Client: My target is a head-tail adaptor protein from Gottschalkiaceae bacterium SANA. The site is a set of strands and nearby loops, and the binder is a nanobody.

Target: MRAGALNERIVIMDRVRSSDGVGGSTNAYEARLTLWANVKKEAEKRTITIRHRKDVAAGQFLLHDGRTYEITDTSDPSGRRREMKLECEEV

Starting nanobody: QVQLVETGGGLVQPGGSLRLSCTASGFILRYAEMTWYRQAPGKQRELVAVISGEDGSTNYTDSVRGRFTISRDNTKNMVYLQMNSLKPEDTAVYYCNVPALSSWGQGTQVTVSS

Folding the sequences together gives this model.
């Protein structure tokens, strides 16, 4: 992996419920990890590449460039456990 | 949307202290990397202090090391910058930031003058 290719910052988040103080609840995002990433825009999708890790999964969310995305799928196309790809859709 | 709001600035004499606060809406800061920056008139914005999301470790630019302390209070969803032994050179608008945000808040003005 070339270090220069991961030149963007992202924040991995979980969506959690929180109280709104009046008996209801709302969704909020809780940061889990701040990572270096490569971000590619491909029409309506984003493909985001990070170093391989086990604690990032589909169903989580991420923040990039002020926008929130859902991670819809993860993969390791090479199978080498060096990098992984996150397929993302803006929320 | 994620929004950050800075408060706690003011006018203080050299040698004085201030505590700045950073809050967020729609975003829980518990494990977020958080950074304080400052910008004096006519100068570029510069990094002041960082608190890591992973282990809470901190780092500081040399000009403030030993005088400023960044900290986090997760029960209030806040990050702080305690500024001691303030000098006229610390006069600036101070901003907090989370990596991957694209915009800055209004900041909070700190003015140190005799």
């Amino acid at each position: 992996m070339r270090a220069g290719a991961l030149n963007e910052r992202i924040v991995i988040m979980d969506r959690v419920r929180s109280s709104d103080g009046v008996g209801g609840s709302t969704n909020a995002y809780e940061a889990r990890l701040t990572l270096w990433a490569n971000v590619k825009k491909e029409a309506e999708k984003r493909t985001i590449t990070i170093r391989h890790r086990k604690d990032v999964a589909a169903g989580q969310f991420l923040l990039h460039d002020g926008r929130t995305y859902e991670i819809t799928d993860t993969s390791d196309p090479s199978g080498r456990r060096r990098e992984m790809k996150l397929e993302c859709e803006e929320v | 949307q994620v929004q950050l709001v800075e408060t706690g600035g003011g006018l203080v004499q050299p040698g004085g202290s201030l505590r700045l606060s950073c809050t967020a809406s729609g975003f829980i800061l518990r494990y977020a990397e958080m950074t304080w920056y400052r910008q004096a008139p006519g100068k570029q914005r510069e990094l002041v202090a960082v608190i890591s999301g992973e282990d809470g470790s901190t780092n500081y630019t040399d000009s403030v090391r030993g005088r400023f302390t960044i900290s986090r209070d997760n029960t209030k969803n806040m990050v702080y910058l305690q500024m001691n032994s303030l000098k006229p050179e610390d006069t600036a608008v101070y901003y907090c930031n989370v990596p991957a945000l694209s915009s800055w808040g209004q900041g909070t003005q700190v003015t140190v003058s005799s």

Consultant: All structures and binding outcomes here are computed, not measured. Numbering runs sequentially along each chain, with no antibody scheme. Each mutant is built on the best nanobody so far, the parent sequence.

Client: In the binder's CDR3, Ala100 rests against target Ile10 and Leu63, and its backbone hydrogen-bonds to those of target Asp65 and Gly66. Should I expect A100G to boost binding?

Consultant: No, expect about the same binding, so the parent sequence stays. Glycine gives up the methyl group's packing but keeps both hydrogen bonds, suggesting that the main chain matters more here.

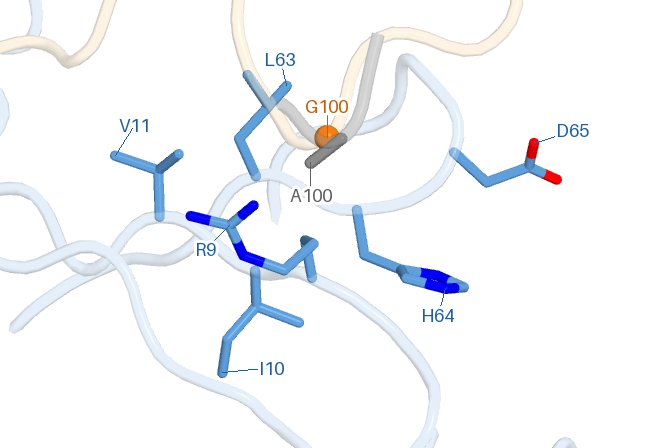
A100G near target Ile10, Leu63 and Asp65, with the old side chain gray, the new orange and target residues blue. Dashes in these pictures mark polar contacts in a single prediction; the description keeps to bonds found in a majority of the models.

Client: Binder Ala32 in CDR1 grazes target Ala31, while Ser52 in CDR2 has no lasting contact. Could A32V with S52G boost affinity?

Consultant: No, the pair is predicted to reduce binding and is dropped. No reliable bound structure emerges, so contacts cannot explain the loss or assign it to either change.

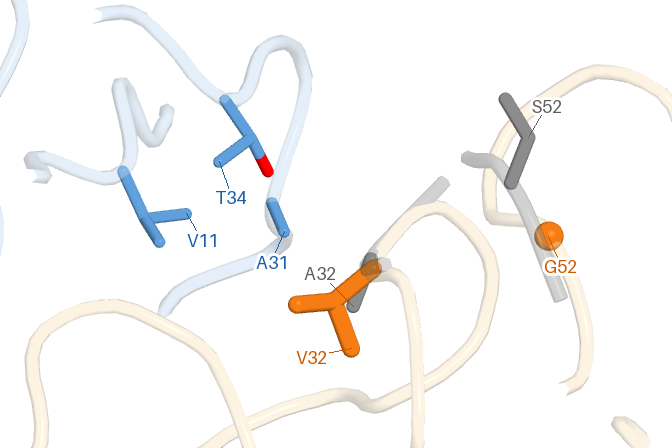
A32V and S52G near target Val11, Ala31 and Thr34.

Client: Next come A32R, P99W and L101G. Binder Ala32 brushes target Ala31; in CDR3, Pro99 lies against target Arg9 and Thr34, and Leu101 against target Leu63. Is this mutant predicted to bind less well than the parent sequence?

Consultant: Yes, far less well, and it is set aside. Its placement is uncertain. Two bulky newcomers may crowd the interface while glycine removes a hydrophobic contact.

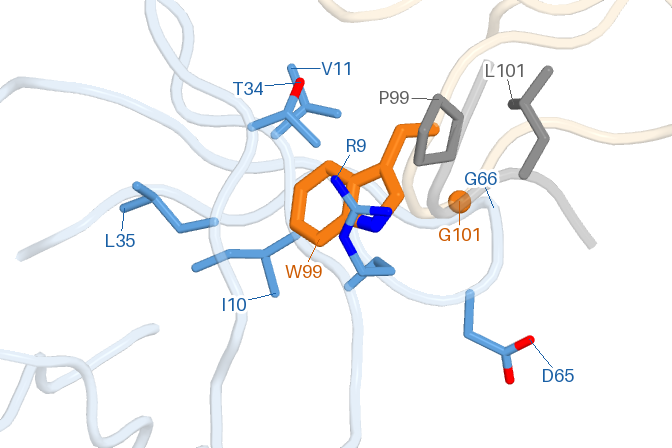
P99W and L101G overlaid on the parent's pose, near target Arg9, Thr34 and Asp65.

Client: Binder Ile28 in CDR1 touches target Ala28 and Glu30 and pairs its backbone with target Tyr29 and Ala31. In CDR3, Val98 skims target Val11, and Leu101 meets target Leu63. With I28N, V98W and L101Y, does the binder become less sticky toward the target?

Consultant: Yes, it is predicted to be much less sticky, so none is kept. There is no dependable pose to inspect. Losing isoleucine's nonpolar packing could hurt, as could fitting two aromatic side chains into CDR3.

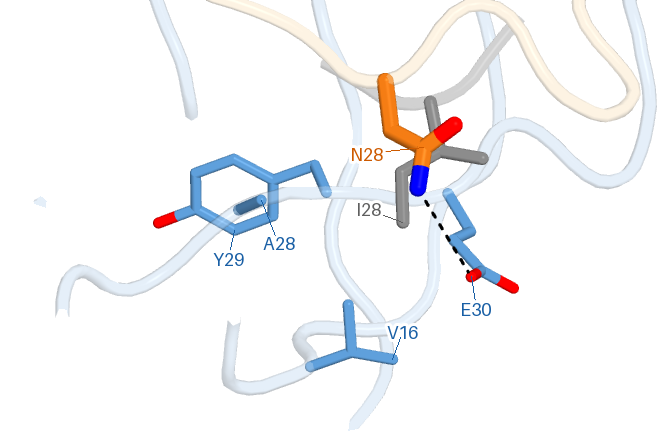
I28N near target Ala28, Tyr29 and Glu30.

Client: Binder Tyr31 leans on target Arg32, while binder Ala100 and Ser102 meet the target's Asp65 loop. Are Y31I, A100L and S102E together expected to increase affinity?

Consultant: No; a large decrease is expected, and the parent sequence stands. With no convincing complex, I can only suggest that leucine crowds the backbone pairing or that glutamate repels target Asp65.

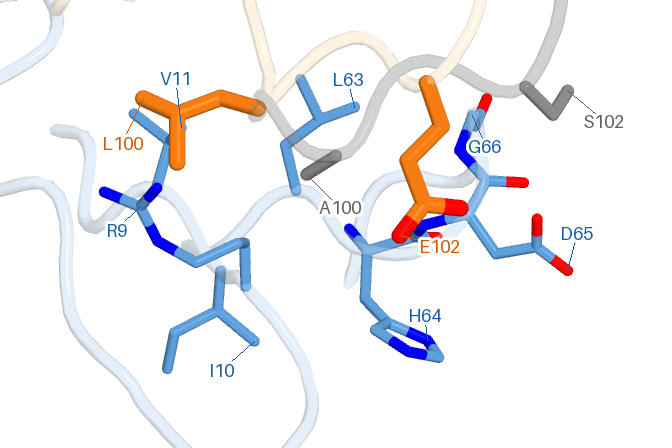
A100L and S102E overlaid on the parent's pose, near target Leu63, Asp65 and Gly66.

Client: Gly53 in CDR2 makes no consistent contact with the target. Should I expect G53S to boost binding?

Consultant: No, expect a decline, so this mutant is not adopted. The serine only brushes target Thr34, which does not explain the loss.

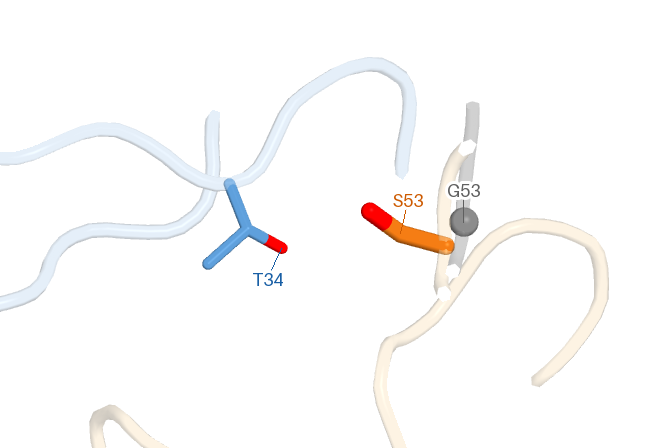
G53S beside target Thr34.

Client: Binder Phe27 in CDR1 nestles against target Met13, Tyr29 and Ala31. In CDR3, Pro99 touches target Arg9 and Thr34, and Ala100 pairs with target Asp65 and Gly66. Could F27L, P99E and A100F together strengthen the binder's hold?

Consultant: No, they are predicted to reduce binding greatly, and the mutant is discarded. No trustworthy pose emerges. Phenylalanine may be too large at position 100, though the other changes could contribute.

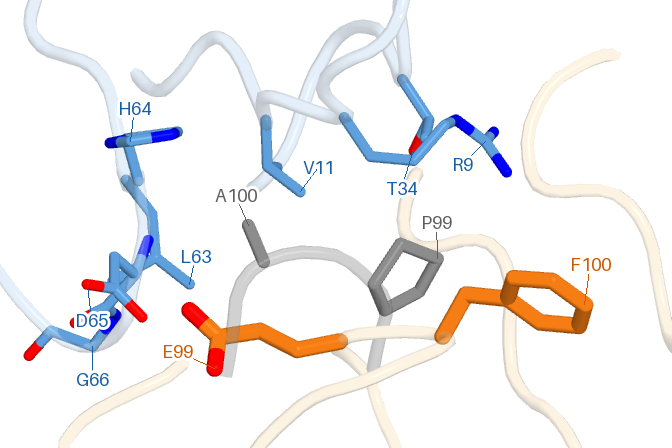
A100F and P99E overlaid on the parent's pose, near target Arg9, Thr34 and Asp65.

Client: Binder Arg30 in CDR1 forms a salt bridge with target Glu30. Does the R30G mutant bind the target less well than the parent sequence?

Consultant: No, it is predicted to bind better, and R30G enters the parent sequence. Gly30 makes only glancing contact with target Glu30 and Ala31. However, binder Tyr31 gains a hydrogen bond with target Ala31, backbone to backbone, and binder Glu33 gains a backbone hydrogen bond to target Thr34. Glycine's flexibility may let CDR1 settle along the target strand, outweighing the lost salt bridge.

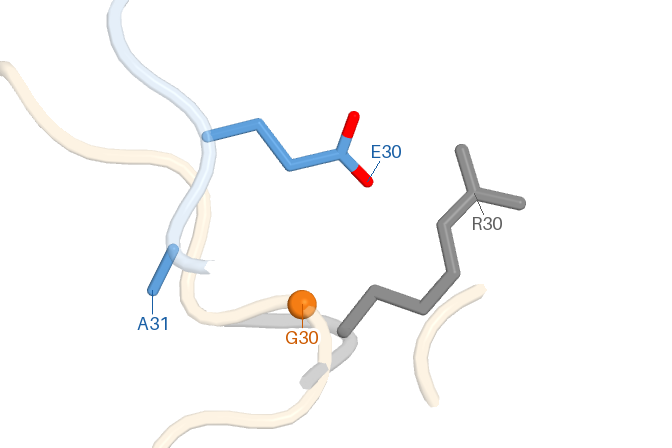
R30G beside target Glu30 and Ala31.

Client: Binder Ile28 contacts target Ala28 and Glu30, and binder Ser102 contacts target Asp65. With I28V and S102Y, does the binder become less sticky?

Consultant: Yes, it is predicted to be less sticky, and neither is kept. Val28 preserves the backbone pairing, and Tyr102 adds hydrogen bonds to target Glu8 and the Arg9 backbone. But binder Ala100 loses its bond with target Gly66, and binder Pro99 leaves target Thr34. The tyrosine may gain its contacts by pulling CDR3 out of position.

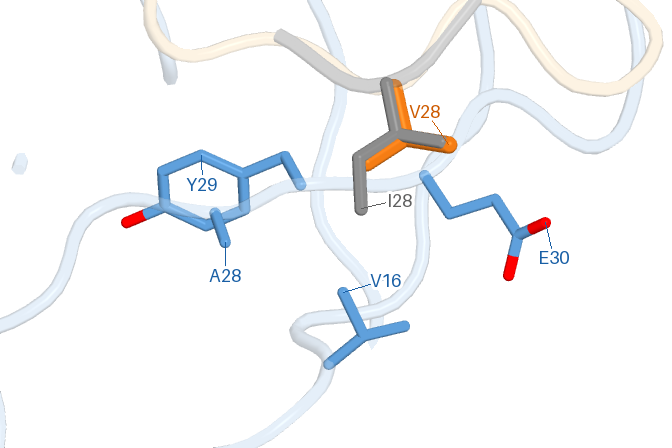
I28V near target Ala28, Tyr29 and Glu30.

Client: Binder Ala100 sits against target Ile10 and Leu63 while pairing with the Asp65 loop. Is A100W expected to increase affinity?

Consultant: No; a steep decrease is expected, so alanine stays. The binder has no reliable placement. This single change suggests there is little room for a bulky side chain where the backbones meet.

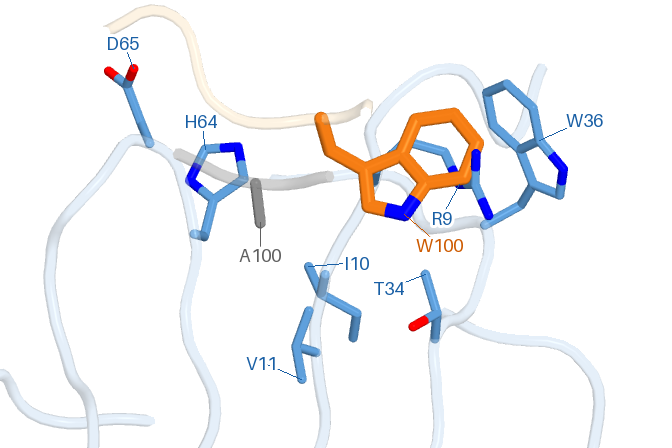
A100W overlaid on the parent's pose, near target Arg9, Ile10 and Asp65.

Client: Binder Gly30 skims target Glu30 and Ala31, binder Glu33 engages target Arg9 and Thr34, and binder Ser102 touches target Asp65. Should I expect G30V, E33G and S102L to boost binding?

Consultant: No, expect a sharp decline; all are dropped. The bound arrangement is unclear. Removing the salt bridge to target Arg9 is one plausible cause, and restricting CDR1 with valine is another.

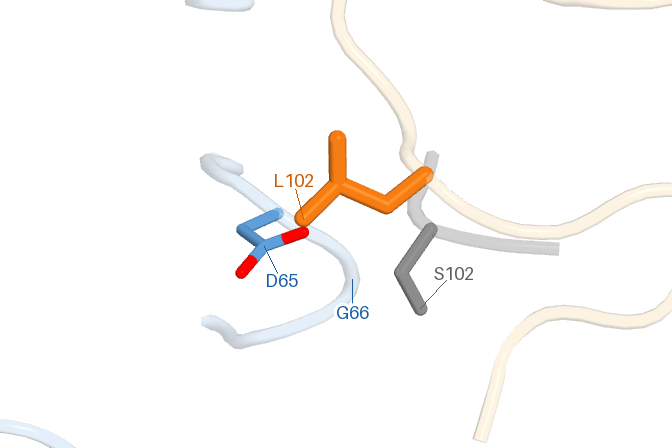
S102L overlaid on the parent's pose, beside target Asp65 and Gly66.

Client: Binder Ser102 rests on target Asp65. Could S102N boost affinity?

Consultant: No, predicted binding stays about level, and the parent sequence is unchanged. Asparagine keeps the contact and adds a hydrogen bond to target Asp65, which may merely replace one with water.

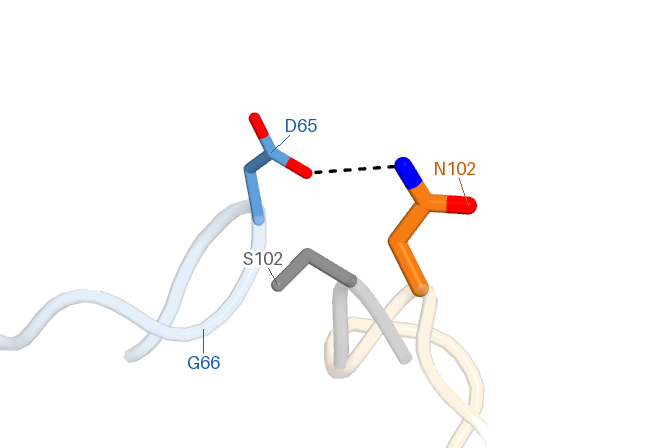
S102N beside target Asp65 and Gly66.

Client: Now take G53S, A100G and S102N together. Binder Gly53 has no stable partner, while binder Ala100 and Ser102 meet the target's Asp65 loop. Is this mutant predicted to bind less well than the parent sequence?

Consultant: No, it is predicted to bind better, and all three are carried forward. Ser53 lies against target Leu33 and Thr34 and hydrogen-bonds to the latter's backbone. Gly100 keeps its backbone pairing, and Asn102 bonds to the backbone of target Asp65, although some packing elsewhere is lost. None is predicted to help alone, so they may cooperate. R30G, absent from the G53S and A100G single mutants, may also matter.

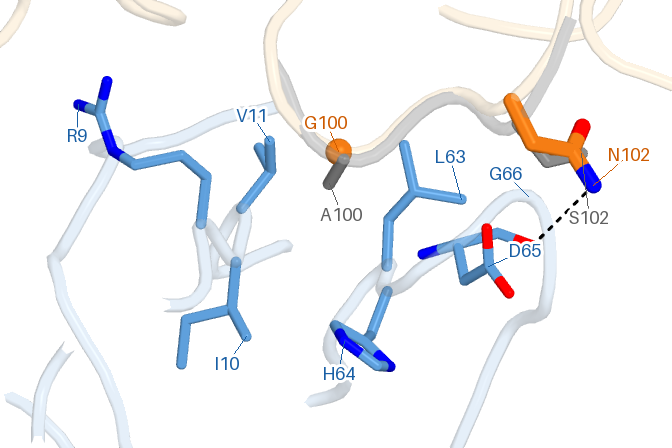
A100G and S102N near target Leu63, Asp65 and Gly66.

Client: Binder Ser53 now contacts target Leu33 and Thr34, and binder Pro99 contacts target Arg9. With S53K and P99D, does the binder become less sticky?

Consultant: Yes, far less sticky by prediction, so neither is retained. Asp99 gains a salt bridge with target Arg9, but Lys53 loses serine's contacts and merely grazes target Arg32. A salt bridge between binder Glu54 and target Arg53 also disappears. Disturbing CDR2 may cost more than the new charge pair returns.

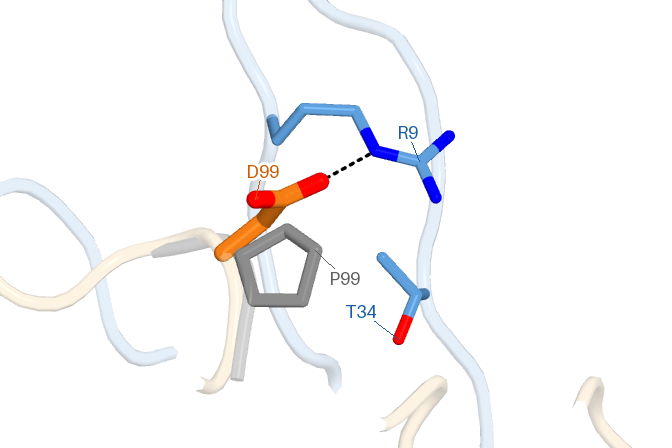
P99D beside target Arg9 and Thr34.

Client: Binder Pro99 sets its ring against target Arg9. Is P99G expected to increase affinity?

Consultant: No; a large decrease is expected, and proline remains. Glycine hardly reaches target Arg9, Val11 or Thr34. Binder Gly100 loses its bond with target Asp65, and CDR2 loses packing on target Thr34 and the bridge to target Arg53. Despite some new packing elsewhere, consecutive glycines may leave CDR3 too loose.

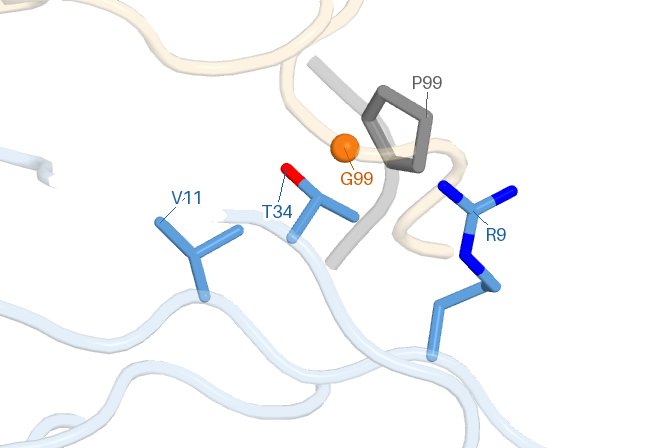
P99G near target Arg9, Val11 and Thr34.

Client: For that same proline against target Arg9, should I expect P99A to boost binding?

Consultant: No, expect essentially no difference; the parent sequence keeps proline. Alanine still contacts target Arg9, so a small side chain, with a backbone less flexible than glycine's, seems sufficient.

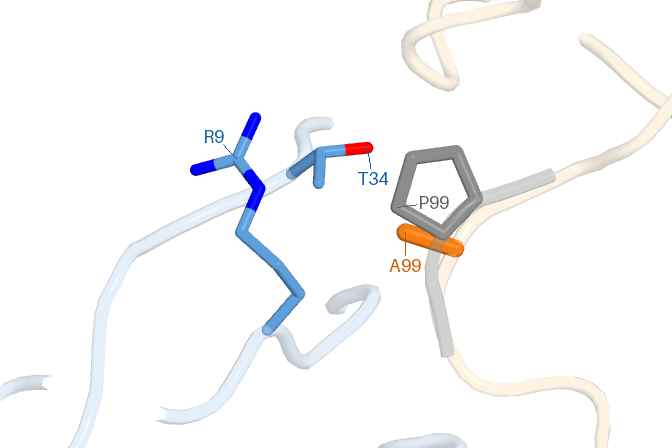
P99A beside target Arg9 and Thr34.

Client: Binder Tyr31 pairs its backbone with target Ala31, and Gly56 in CDR2 has no regular contact. Could Y31Q with G56S boost affinity?

Consultant: Yes, a boost is predicted, and both join the parent sequence. Gln31 keeps the backbone bond and rests against target Arg32, while binder Glu54 gains contact with target Leu33. Ser56 has no steady partner but might shape CDR2, so neither change can take sole credit.

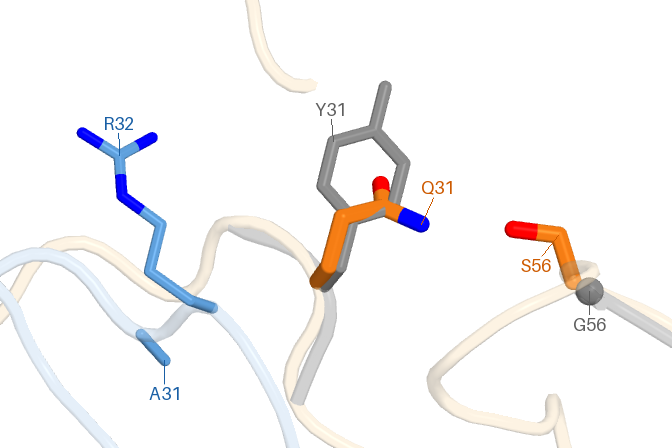
Y31Q and G56S, with target Ala31 and Arg32.

Client: Binder Phe27 sits among target Met13, Ala31 and Leu63. Binder Gly100 pairs with target Asp65 and Gly66, and binder Asn102 touches that aspartate. Is the F27W, G100N and N102D mutant predicted to bind less well than the parent sequence?

Consultant: Yes, much less well, and it is set aside. Trp27 additionally reaches target Val11 and Tyr29, but Asn100 trades the loop pairing for a bond to the backbone of target Arg9. Asp102 scarcely meets target Asp65. Lost pairing and like-charge repulsion may outweigh the extra packing.

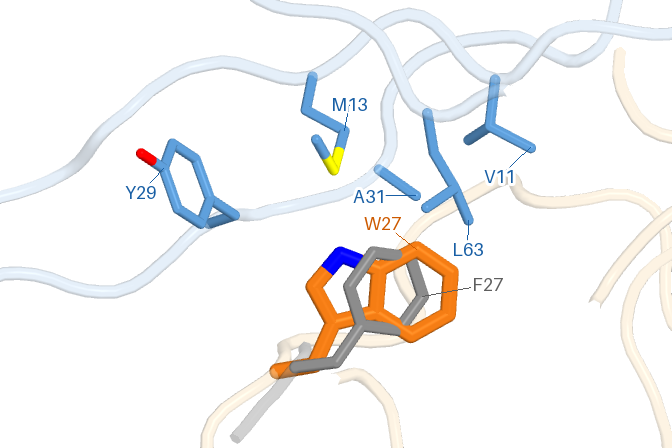
F27W among target Val11, Met13, Tyr29, Ala31 and Leu63.

Client: Binder Ile28 touches target Ala28 and Glu30, binder Glu54 contacts target Leu33 and bridges to target Arg53, and binder Val98 brushes target Val11. With I28V, E54L and V98S, does the binder become less sticky?

Consultant: Yes, it is predicted to be less sticky, so the parent sequence stands. Val28 keeps its backbone bonds but leaves target Ala28, Ser98 has no lasting contact, and Leu54 cannot form the salt bridge. That lost charge pair is a plausible contributor, which new packing elsewhere apparently fails to offset.

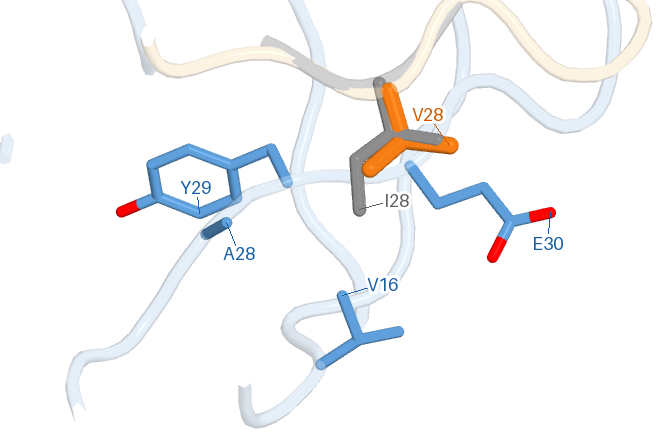
I28V near target Val16, Ala28, Tyr29 and Glu30.

Client: Which design is best overall?

Consultant: The one carrying R30G, Y31Q, G53S, G56S, A100G and S102N. It is predicted to bind far better than the start, with moderate confidence in its interface.

Final nanobody: QVQLVETGGGLVQPGGSLRLSCTASGFILGQAEMTWYRQAPGKQRELVAVISSEDSSTNYTDSVRGRFTISRDNTKNMVYLQMNSLKPEDTAVYYCNVPGLNSWGQGTQVTVSS

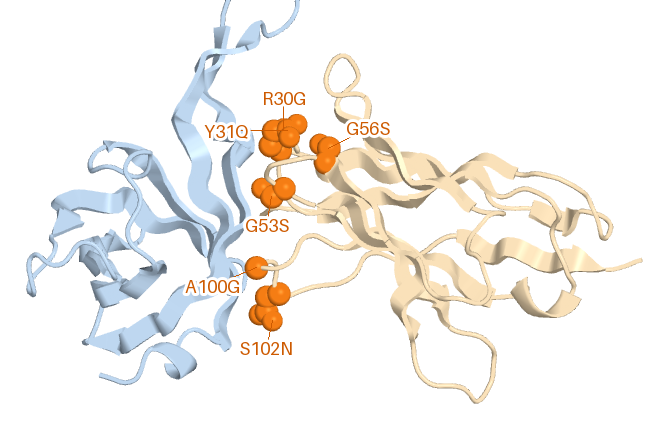
The final complex, with the target pale blue, the binder pale orange and side chains differing from the start as orange spheres.

Client: What does this target want from a binder?

Consultant: The predictions favor backbone pairing in two places: binder Ile28 and Gln31 along target Tyr29 and Ala31, and binder Gly100 against target Asp65 and Gly66. Around these, binder Phe27 covers a hydrophobic patch, while binder Glu33 and Glu54 pair with target Arg9 and Arg53.

They also favor glycine at binder position 30, proline or alanine at 99, and glycine or alanine at 100. Ser53 and Asn102 offer small polar contacts, favored in combination with Gly100. Avoid bulk at 100 and glycine at 99. On the weaker evidence of combined changes, avoid acidic or large residues at 102 and the loss of either glutamate.